Q: The target is isoprenylcysteine carboxyl methyltransferase from an Acidobacteriota bacterium: MNSLALCALAFGPMILEARLSARHDAVLRRRGAVEPPGDVYRTMQLCYPGAFLAMIGEGFLRDARVDDAGAIGLALFAAAKMLKYWAMRTLQERWTFRVLVPPGSSRVAGGPYRFMRHPNYAAVLGELAGIALMTHAWIAGPAGIALFAVLIRRRIRVEERALGIELRG

The starting design is a 71-residue minibinder: MKKIIKEAMKLEKKANKAEAKVEALEKAGASSKEIKKAKKEYEKVKKKFAKVFFKLMIAIYDQFLHHAFHN

Computed backbone of the complex, before any changes:
């Protein structure tokens, strides 16, 4: 297993996404968006790269080998990234790692949002599952996915409440 | 970070080469002594790589957090 290639695959895009998210945060705040209480942003930003590092570390320690499960994992990761970038392109400057809903916002219904409420979070779970398969991470994979299922559920509640307030106004 | 990445790449290449040598000796039906010696060399290089690799992983993690928490 090429551990450095896995790091580049997981973290290269992730750092670029974080830079773009920070830029979009500034735009949304200028539009009057404020962060709602109870958001799990800090926990998610610690755990997202942490889960990938844990999986890659587990794969390294197990001497994980390239196999058919790894090929499926790569395909899943790529498909998840494509879904994420489709969602990001649809949301444009509204896409961010944070919960920031400007006054007067409406629900986005274009692109992948035509088919699901939260394609961006489905993409995150797909990324985690893809890397877990590539690394044969039998501990860090299930643990990370379970953790993110919980965090995403909490994140969605915060987002839907914030959007519901703006739709009622 | 460029210097750490270069060292990590060098050590990963060495580790892969040492692993390939173990596999080649196993396929050729080499003696247990030859295989054990090659496995020891692989583990030695893998330990060296592991130290640099985990240091690099921490640096990458810190860089991500910098962009996530410092506007």
């Amino acid at each position: 297993m090429n551990s450095l290639a896995l790091c580049a695959l997981a973290f290269g895009p992730m750092i670029l996404e974080a830079r773009l998210s920070a830029r979009h945060d500034a735009v949304l705040r200028r539009r009057g968006a404020v962060e709602p209480p109870g958001d799990v942003y800090r926990t998610m930003q610690l755990c997202y790269p942490g889960a990938f590092l844990a999986m890659i570390g587990e794969g390294f320690l197990r001497d994980a080998r390239v196999d058919d499960a790894g090929a499926i994992g790569l395909a899943l990761f790529a498909a998840a990234k494509m879904l994420k970038y489709w969602a990001m392109r649809t949301l444009q400057e509204r896409w961010t790692f944070r919960v920031l809903v400007p006054p007067g916002s409406s629900r986005v219904a274009g692109g992948p949002y035509r088919f699901m409420r939260h394609p961006n979070y489905a993409a995150v779970l797909g990324e985690l599952a893809g890397i877990a398969l590539m690394t044969h991470a039998w501990i860090a994979g299930p643990a990370g996915i379970a953790l993110f299922a919980v965090l995403i559920r909490r994140r969605i509640r915060v987002e839907e409440r914030a959007l519901g307030i703006e739709l009622r106004g | 970070m460029k210097k750490i990445i270069k060292e990590a790449m060098k050590l990963e290449k060495k580790a892969n080469k040492a692993e390939a040598k173990v596999e080649a000796l196993e396929k050729a039906g080499a003696s247990s002594k030859e295989i054990k010696k090659a496995k020891k060399e692989y583990e030695k290089v893998k330990k060296k790589f592991a130290k640099v690799f985990f240091k690099l992983m921490i640096a990458i993690y810190d860089q991500f957090l910098h962009h996530a928490f410092h506007n």

Where do they meet?

A: The binder's second helix lies along a largely hydrophobic surface that includes target F11, I15, P49, L53 and F60. Its first helix meets target S3 and L4, near the N-terminus, and a loop carrying target D63 and R65. All structures and binding verdicts here are computed predictions, not measurements.

Q: Does E12K give this binder better affinity than the starting design has?

A: No, poorer predicted affinity. Binder E12, in the first helix, rests against target N2 and L4 and hydrogen-bonds to the backbone of S3 and L4. Lysine keeps only the L4 contact. Backbone NH groups at the start of a helix suit a carboxylate, which probably explains the loss.

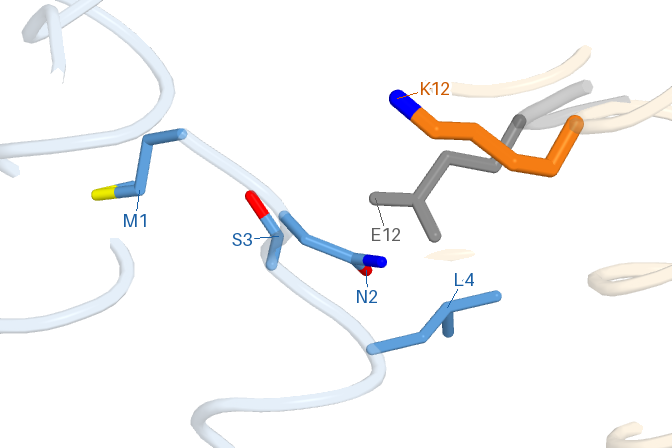
E12K beside target N2, S3 and L4, with the old side chain gray, the new one orange and target residues blue. Only one of the repeated predictions is pictured each time, with dashes for its possible hydrogen bonds; the text counts only contacts that most of the models share.

Q: If we swap in F49W+Y61L, does the binder hold on any differently?

A: Yes, it is predicted to lose much of its hold. In the second helix, binder F49 covers target S3, L4 and F60, while binder Y61 touches target P49, G50 and L53 and hydrogen-bonds to the L46 backbone. The mutant cannot be placed reliably, and this pair alone cannot show which substitution is responsible.

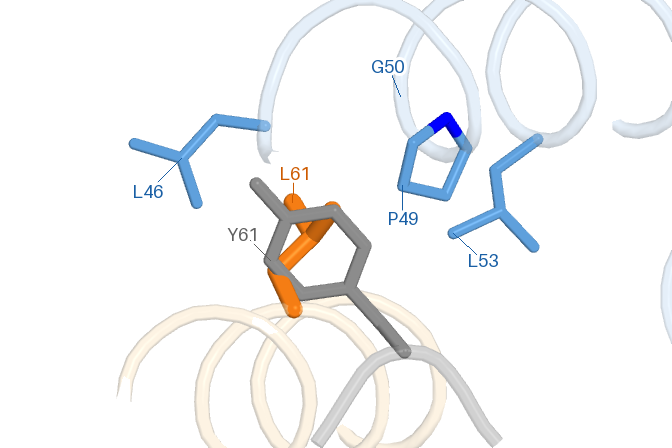
Y61L with target L46, P49, G50 and L53.

Q: Tell me whether H67Q gains or loses affinity.

A: Neither; predicted affinity is about unchanged. Binder H67, near the end of the second helix, leans on target R19, whereas glutamine only grazes A18 and R19. The histidine contact seems to add little, and the starting design remains the current lead.

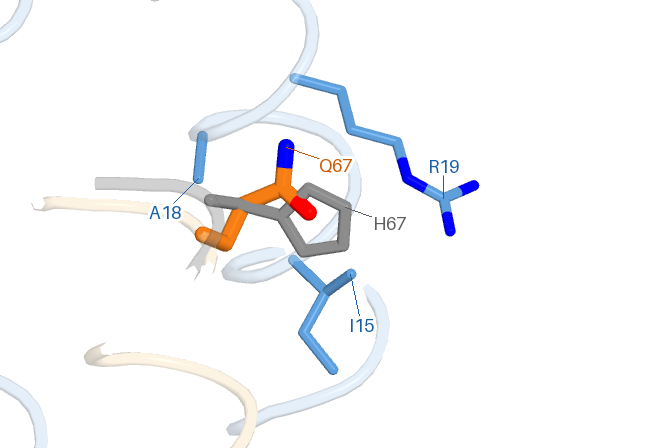
H67Q with target I15, A18 and R19.

Q: Does F64L give better affinity than the current lead?

A: No, about equal in the prediction, so F64 stays. It sits among target M14, A18, Q45, P49 and F97. Leucine keeps M14 and P49 and trades the others for target F11 and I15, apparently an even exchange.

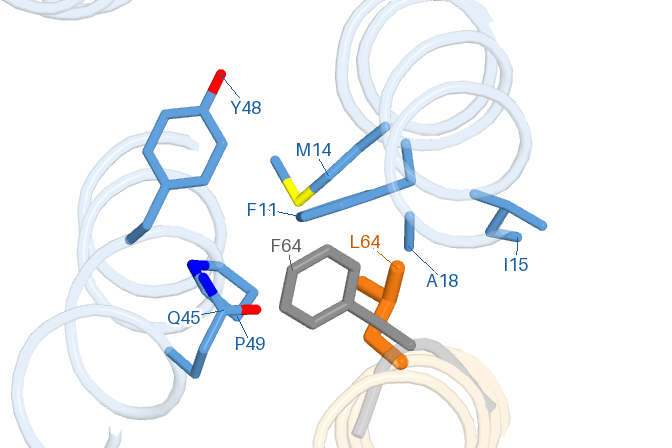
F64L with target F11, M14, I15, A18, Q45 and P49.

Q: With F64Y, does the binder hold on any differently?

A: Yes, it is predicted to hold on better, and this mutant becomes the current lead. Tyrosine retains target M14, A18, Q45 and P49, exchanges F97 for I15, and hydrogen-bonds to Q45. The likely advantage is a ring that fills the same space while offering a hydroxyl to its polar edge.

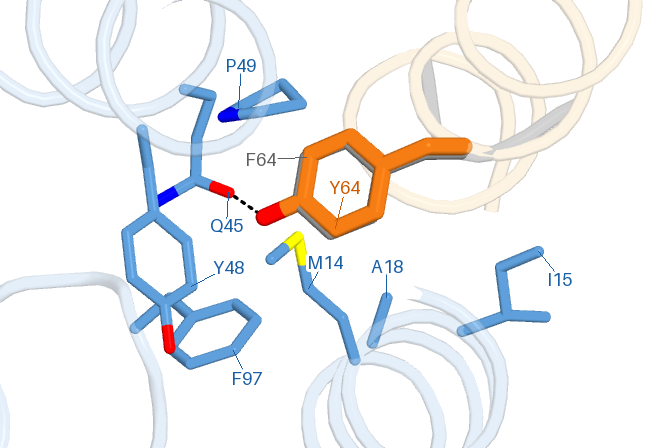
F64Y with target M14, I15, A18, Q45 and P49.

Q: Does E19D gain or lose affinity?

A: It gains predicted affinity and is carried forward. Binder E19, in the first helix, lies near target D63, another negative charge. Aspartate instead forms a salt bridge with target R65, as E19 does in the starting design. The shorter side chain may favor that attraction while avoiding the repulsion. Binder F54 also picks up target L61.

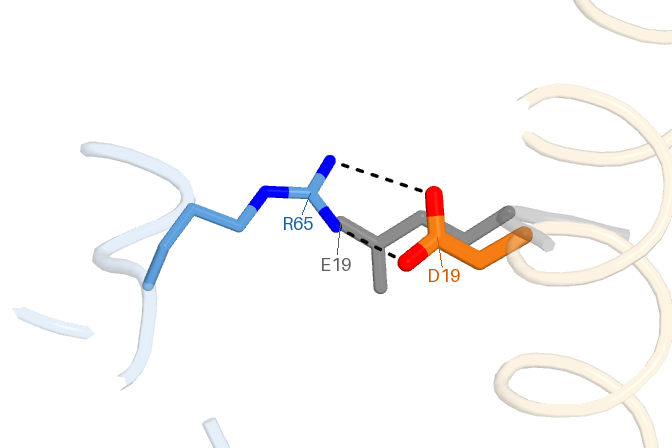
E19D with target R65.

Q: Does Q63E improve on the current lead's affinity?

A: No, computed affinity is about equal, so it is not kept. Binder Q63 rests on target I15, which glutamate only brushes, suggesting a minor contact.

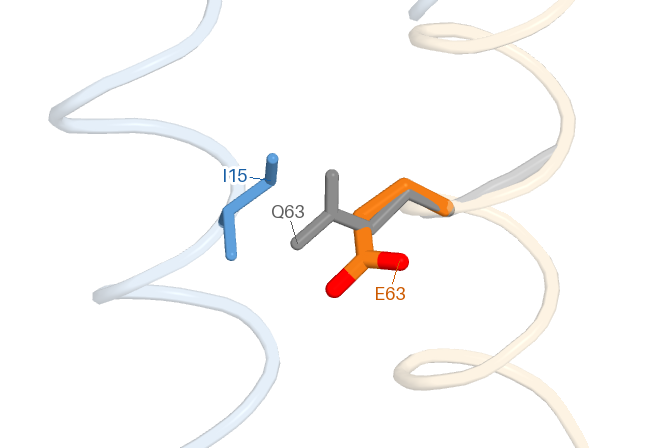
Q63E with target I15.

Q: If we swap in F54W, does the hold change?

A: Yes, the modelled hold weakens. Binder F54 lies against target F60 and L61, but tryptophan turns to target L53. Binder F53 also loses target F60, and binder H67 loses target I15. Despite new contacts from binder M57 and Y64, the larger ring seems to unsettle the fit.

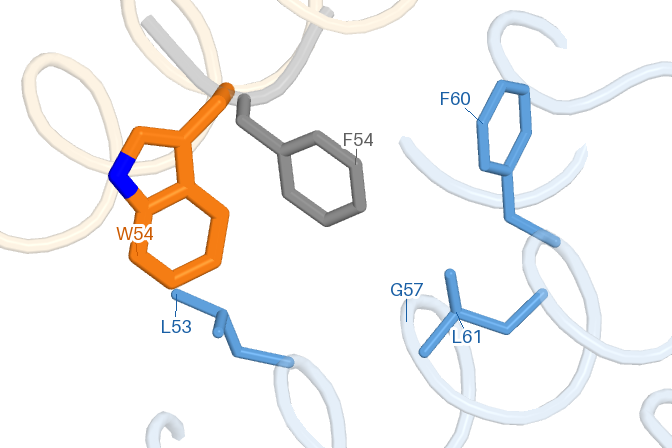
F54W with target L53, G57, F60 and L61.

Q: Tell me whether F69W gains or loses affinity.

A: It loses predicted affinity. Binder F69, at the tip of the second helix, meets target Y41, R42 and Q45. Tryptophan keeps R42 and reaches target L46 but gives up the others, so phenylalanine probably matches this surface better.

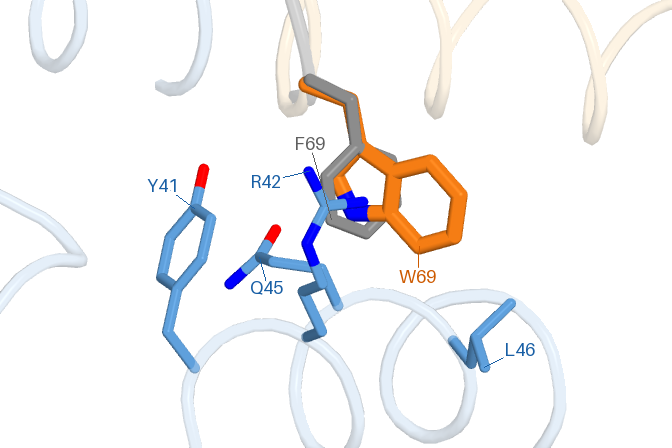
F69W with target Y41, R42, Q45 and L46.

Q: Does E12D give better affinity?

A: No, it is expected to be poorer. Aspartate still touches target L4 but loses N2 and the backbone hydrogen bonds to S3 and L4. Since the charge is preserved, glutamate's reach appears to matter too.

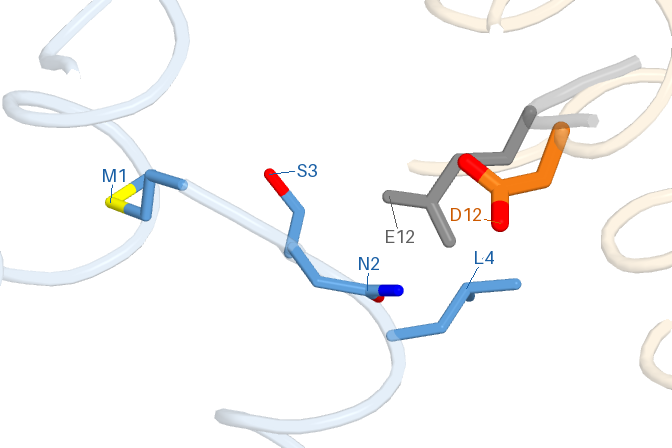
E12D with target N2, S3 and L4.

Q: With Y61R, does the binder hold on any differently?

A: Yes, its predicted hold is weaker. Arginine keeps target P49 and L53 but loses G50 and the hydrogen bond to the L46 backbone. A charged side chain is probably a poor match for this nonpolar patch.

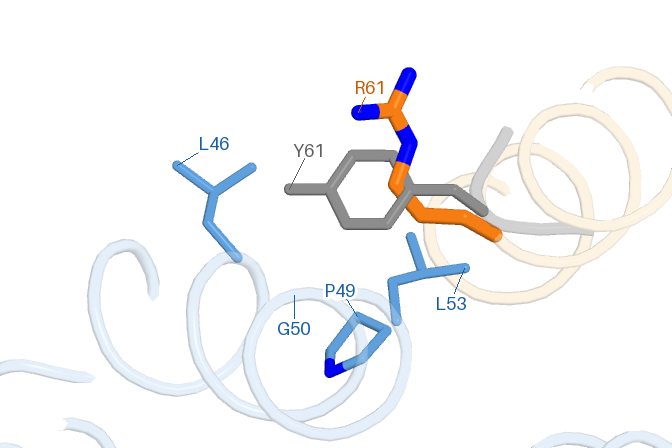
Y61R with target L46, P49, G50 and L53.

Q: Does F49W alone gain or lose affinity?

A: It loses a great deal of predicted affinity. Tryptophan keeps target S3 and F60 but loses L4, and binder E12 loses its hydrogen bond to that residue's backbone. The extra bulk may pry this region open. That could account for the F49W+Y61L result, leaving Y61L's own effect unknown.

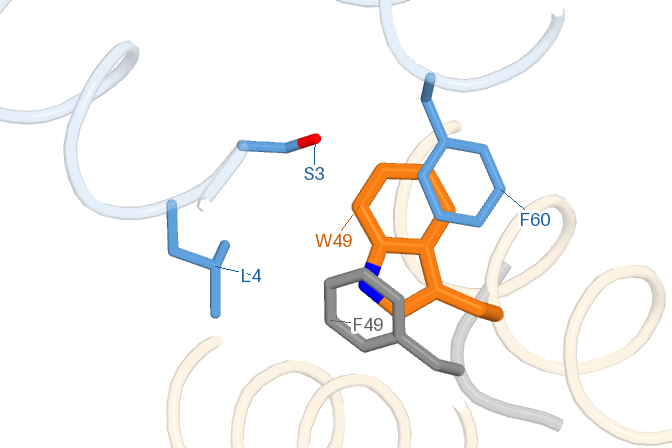
F49W with target S3, L4 and F60.

Q: Does F53L+I60L give better affinity than the current lead?

A: Yes, better predicted affinity, and both second-helix substitutions are kept. At binder position 53, leucine retains target S3 and F60 but gives up L4, C7 and I56. At binder position 60, leucine keeps target F11 and adds C7, while binder M57 picks up target I56. The helix may settle more comfortably, although binder F54 loses its contacts. Neither substitution can be credited alone.

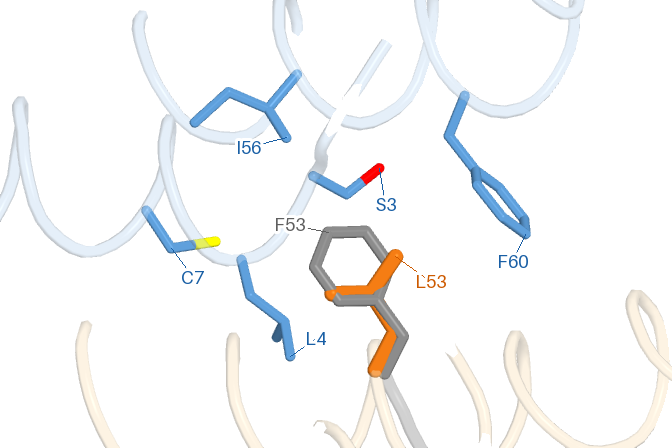
F53L with target S3, L4, C7, I56 and F60.

Q: If we swap in A8I, does the hold change?

A: Yes, the computed hold is far weaker. Binder A8, in the first helix, sits against target L4. With isoleucine there is no trustworthy arrangement of the complex to inspect, but a branched side chain may be too large for that space.

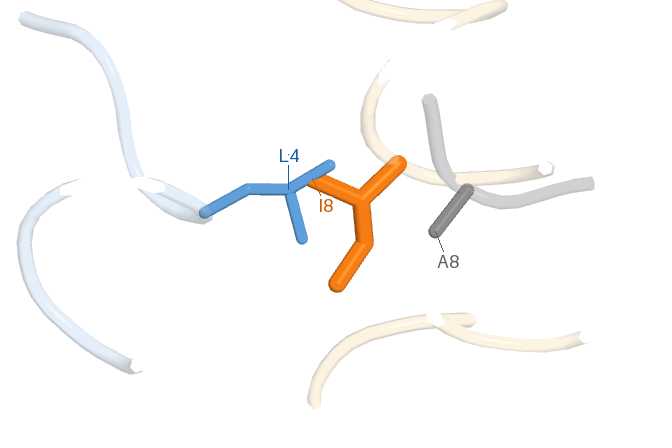
A8I laid onto the earlier design's pose, with target L4.

Q: Tell me whether Q63E gains or loses affinity on this current lead.

A: Neither; predicted affinity is again about unchanged, so glutamine stays. Here glutamate keeps the contact with target I15. Binder Y64 gains target Y48 and binder L60 loses target C7, with no apparent net effect.

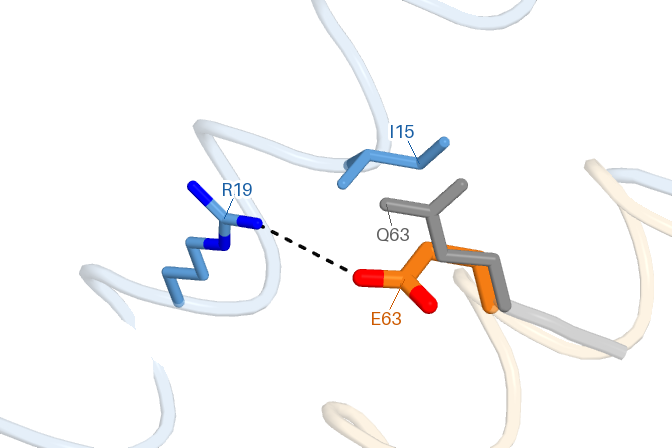
Q63E with target I15 and R19.

Q: Does E12Y give better affinity?

A: No, far poorer predicted affinity. The mutant's placement is too uncertain to read contacts from. A bulky ring presumably cannot reproduce glutamate's hydrogen bonds to the backbone of target S3 and L4.

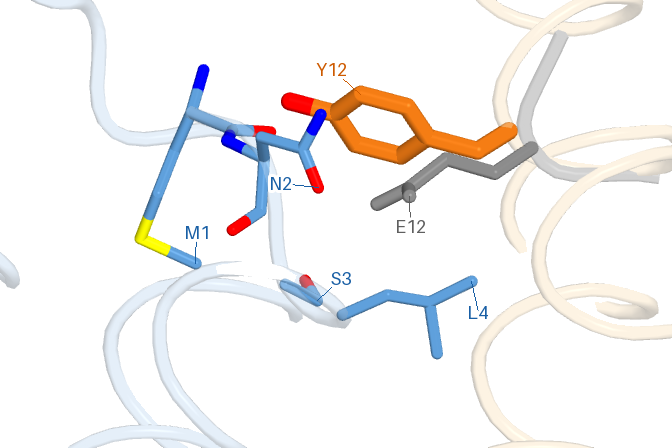
E12Y laid onto the earlier design's pose, with target N2, S3 and L4.

Q: With K46Y+A50G+H67W, does the binder hold on any differently?

A: Yes, it is predicted to hold on better, and all three are carried forward. Like the lysine, binder Y46 lies against target F60 and hydrogen-bonds to its backbone, but it replaces the salt bridge to target D63 with packing and a hydrogen bond. Binder G50 only skims target F60, which alanine rests on. Binder W67 meets target A18 and R19, as histidine does just before. The broader rings may cover more surface, but no substitution's share is isolated.

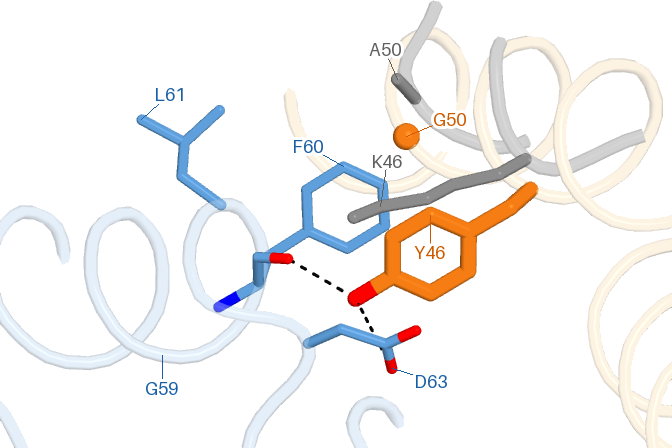
K46Y and A50G with target G59, F60, L61 and D63.

Q: Does Q63E+N71Q gain or lose affinity?

A: Neither; modelled affinity is about the same, and the pair is not kept. Binder position 63 touches target I15 either way. At the binder's C-terminus, both asparagine and glutamine scarcely reach target R98, so the interface hardly changes.

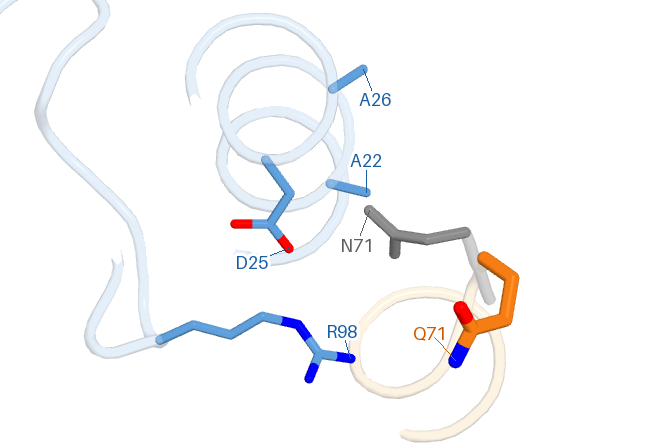
N71Q with target A22, D25, A26 and R98.

Q: Does Y61I give better affinity than the current lead?

A: No, predicted affinity is about equal, so tyrosine stays. Isoleucine keeps target P49, loses G50 and the L46 backbone hydrogen bond, and gains target F11 and L53. Added hydrophobic packing seems to make up for the bond, which arginine does not manage.

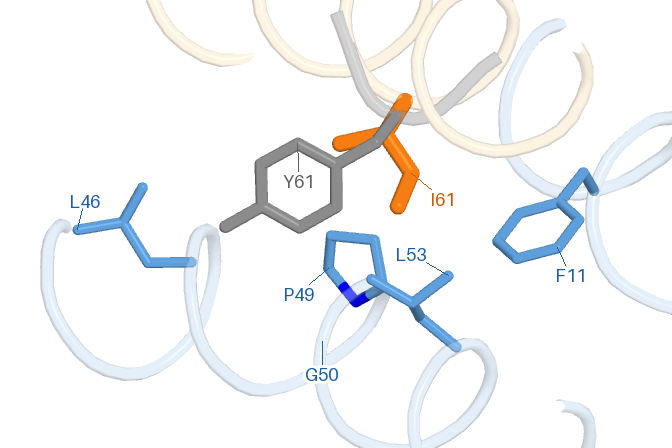
Y61I with target F11, L46, P49, G50 and L53.

Q: Which design is best overall?

A: The one carrying E19D+K46Y+A50G+F53L+I60L+F64Y+H67W. It is predicted to bind far better than the starting design, and its interface is modelled with confidence.

Its sequence is: MKKIIKEAMKLEKKANKADAKVEALEKAGASSKEIKKAKKEYEKVYKKFGKVLFKLMIALYDQYLHWAFHN

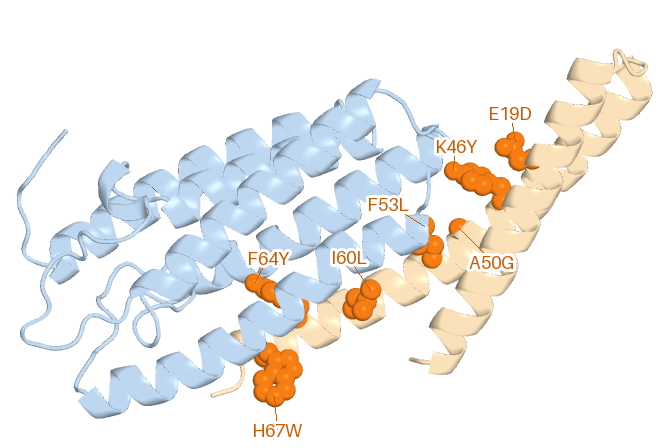
The whole final complex, with the target pale blue, the binder pale orange and side chains that differ from the start as orange spheres.

Q: What does this target want from a binder?

A: Around target S3 and L4, the predictions favor a close fit: a small alanine at binder position 8, glutamate at 12 to reach the backbone, and phenylalanine at 49. By target D63 and R65, they favor aspartate at binder position 19.

Along the second helix they favor a hydrophobic face with hydrogen bonds at its edges. On the binder, that means tyrosine at 64 to meet target Q45, tyrosine or isoleucine at 61, and phenylalanine at 69. Binder L53 and L60 are supported only as a pair, and Y46, G50 and W67 only as a trio. Binder positions 63 and 71 seem indifferent to the conservative substitutions tried.

The predictions argue against tryptophan at binder positions 49, 54 and 69, isoleucine at 8, arginine at 61, and lysine, aspartate or tyrosine at 12.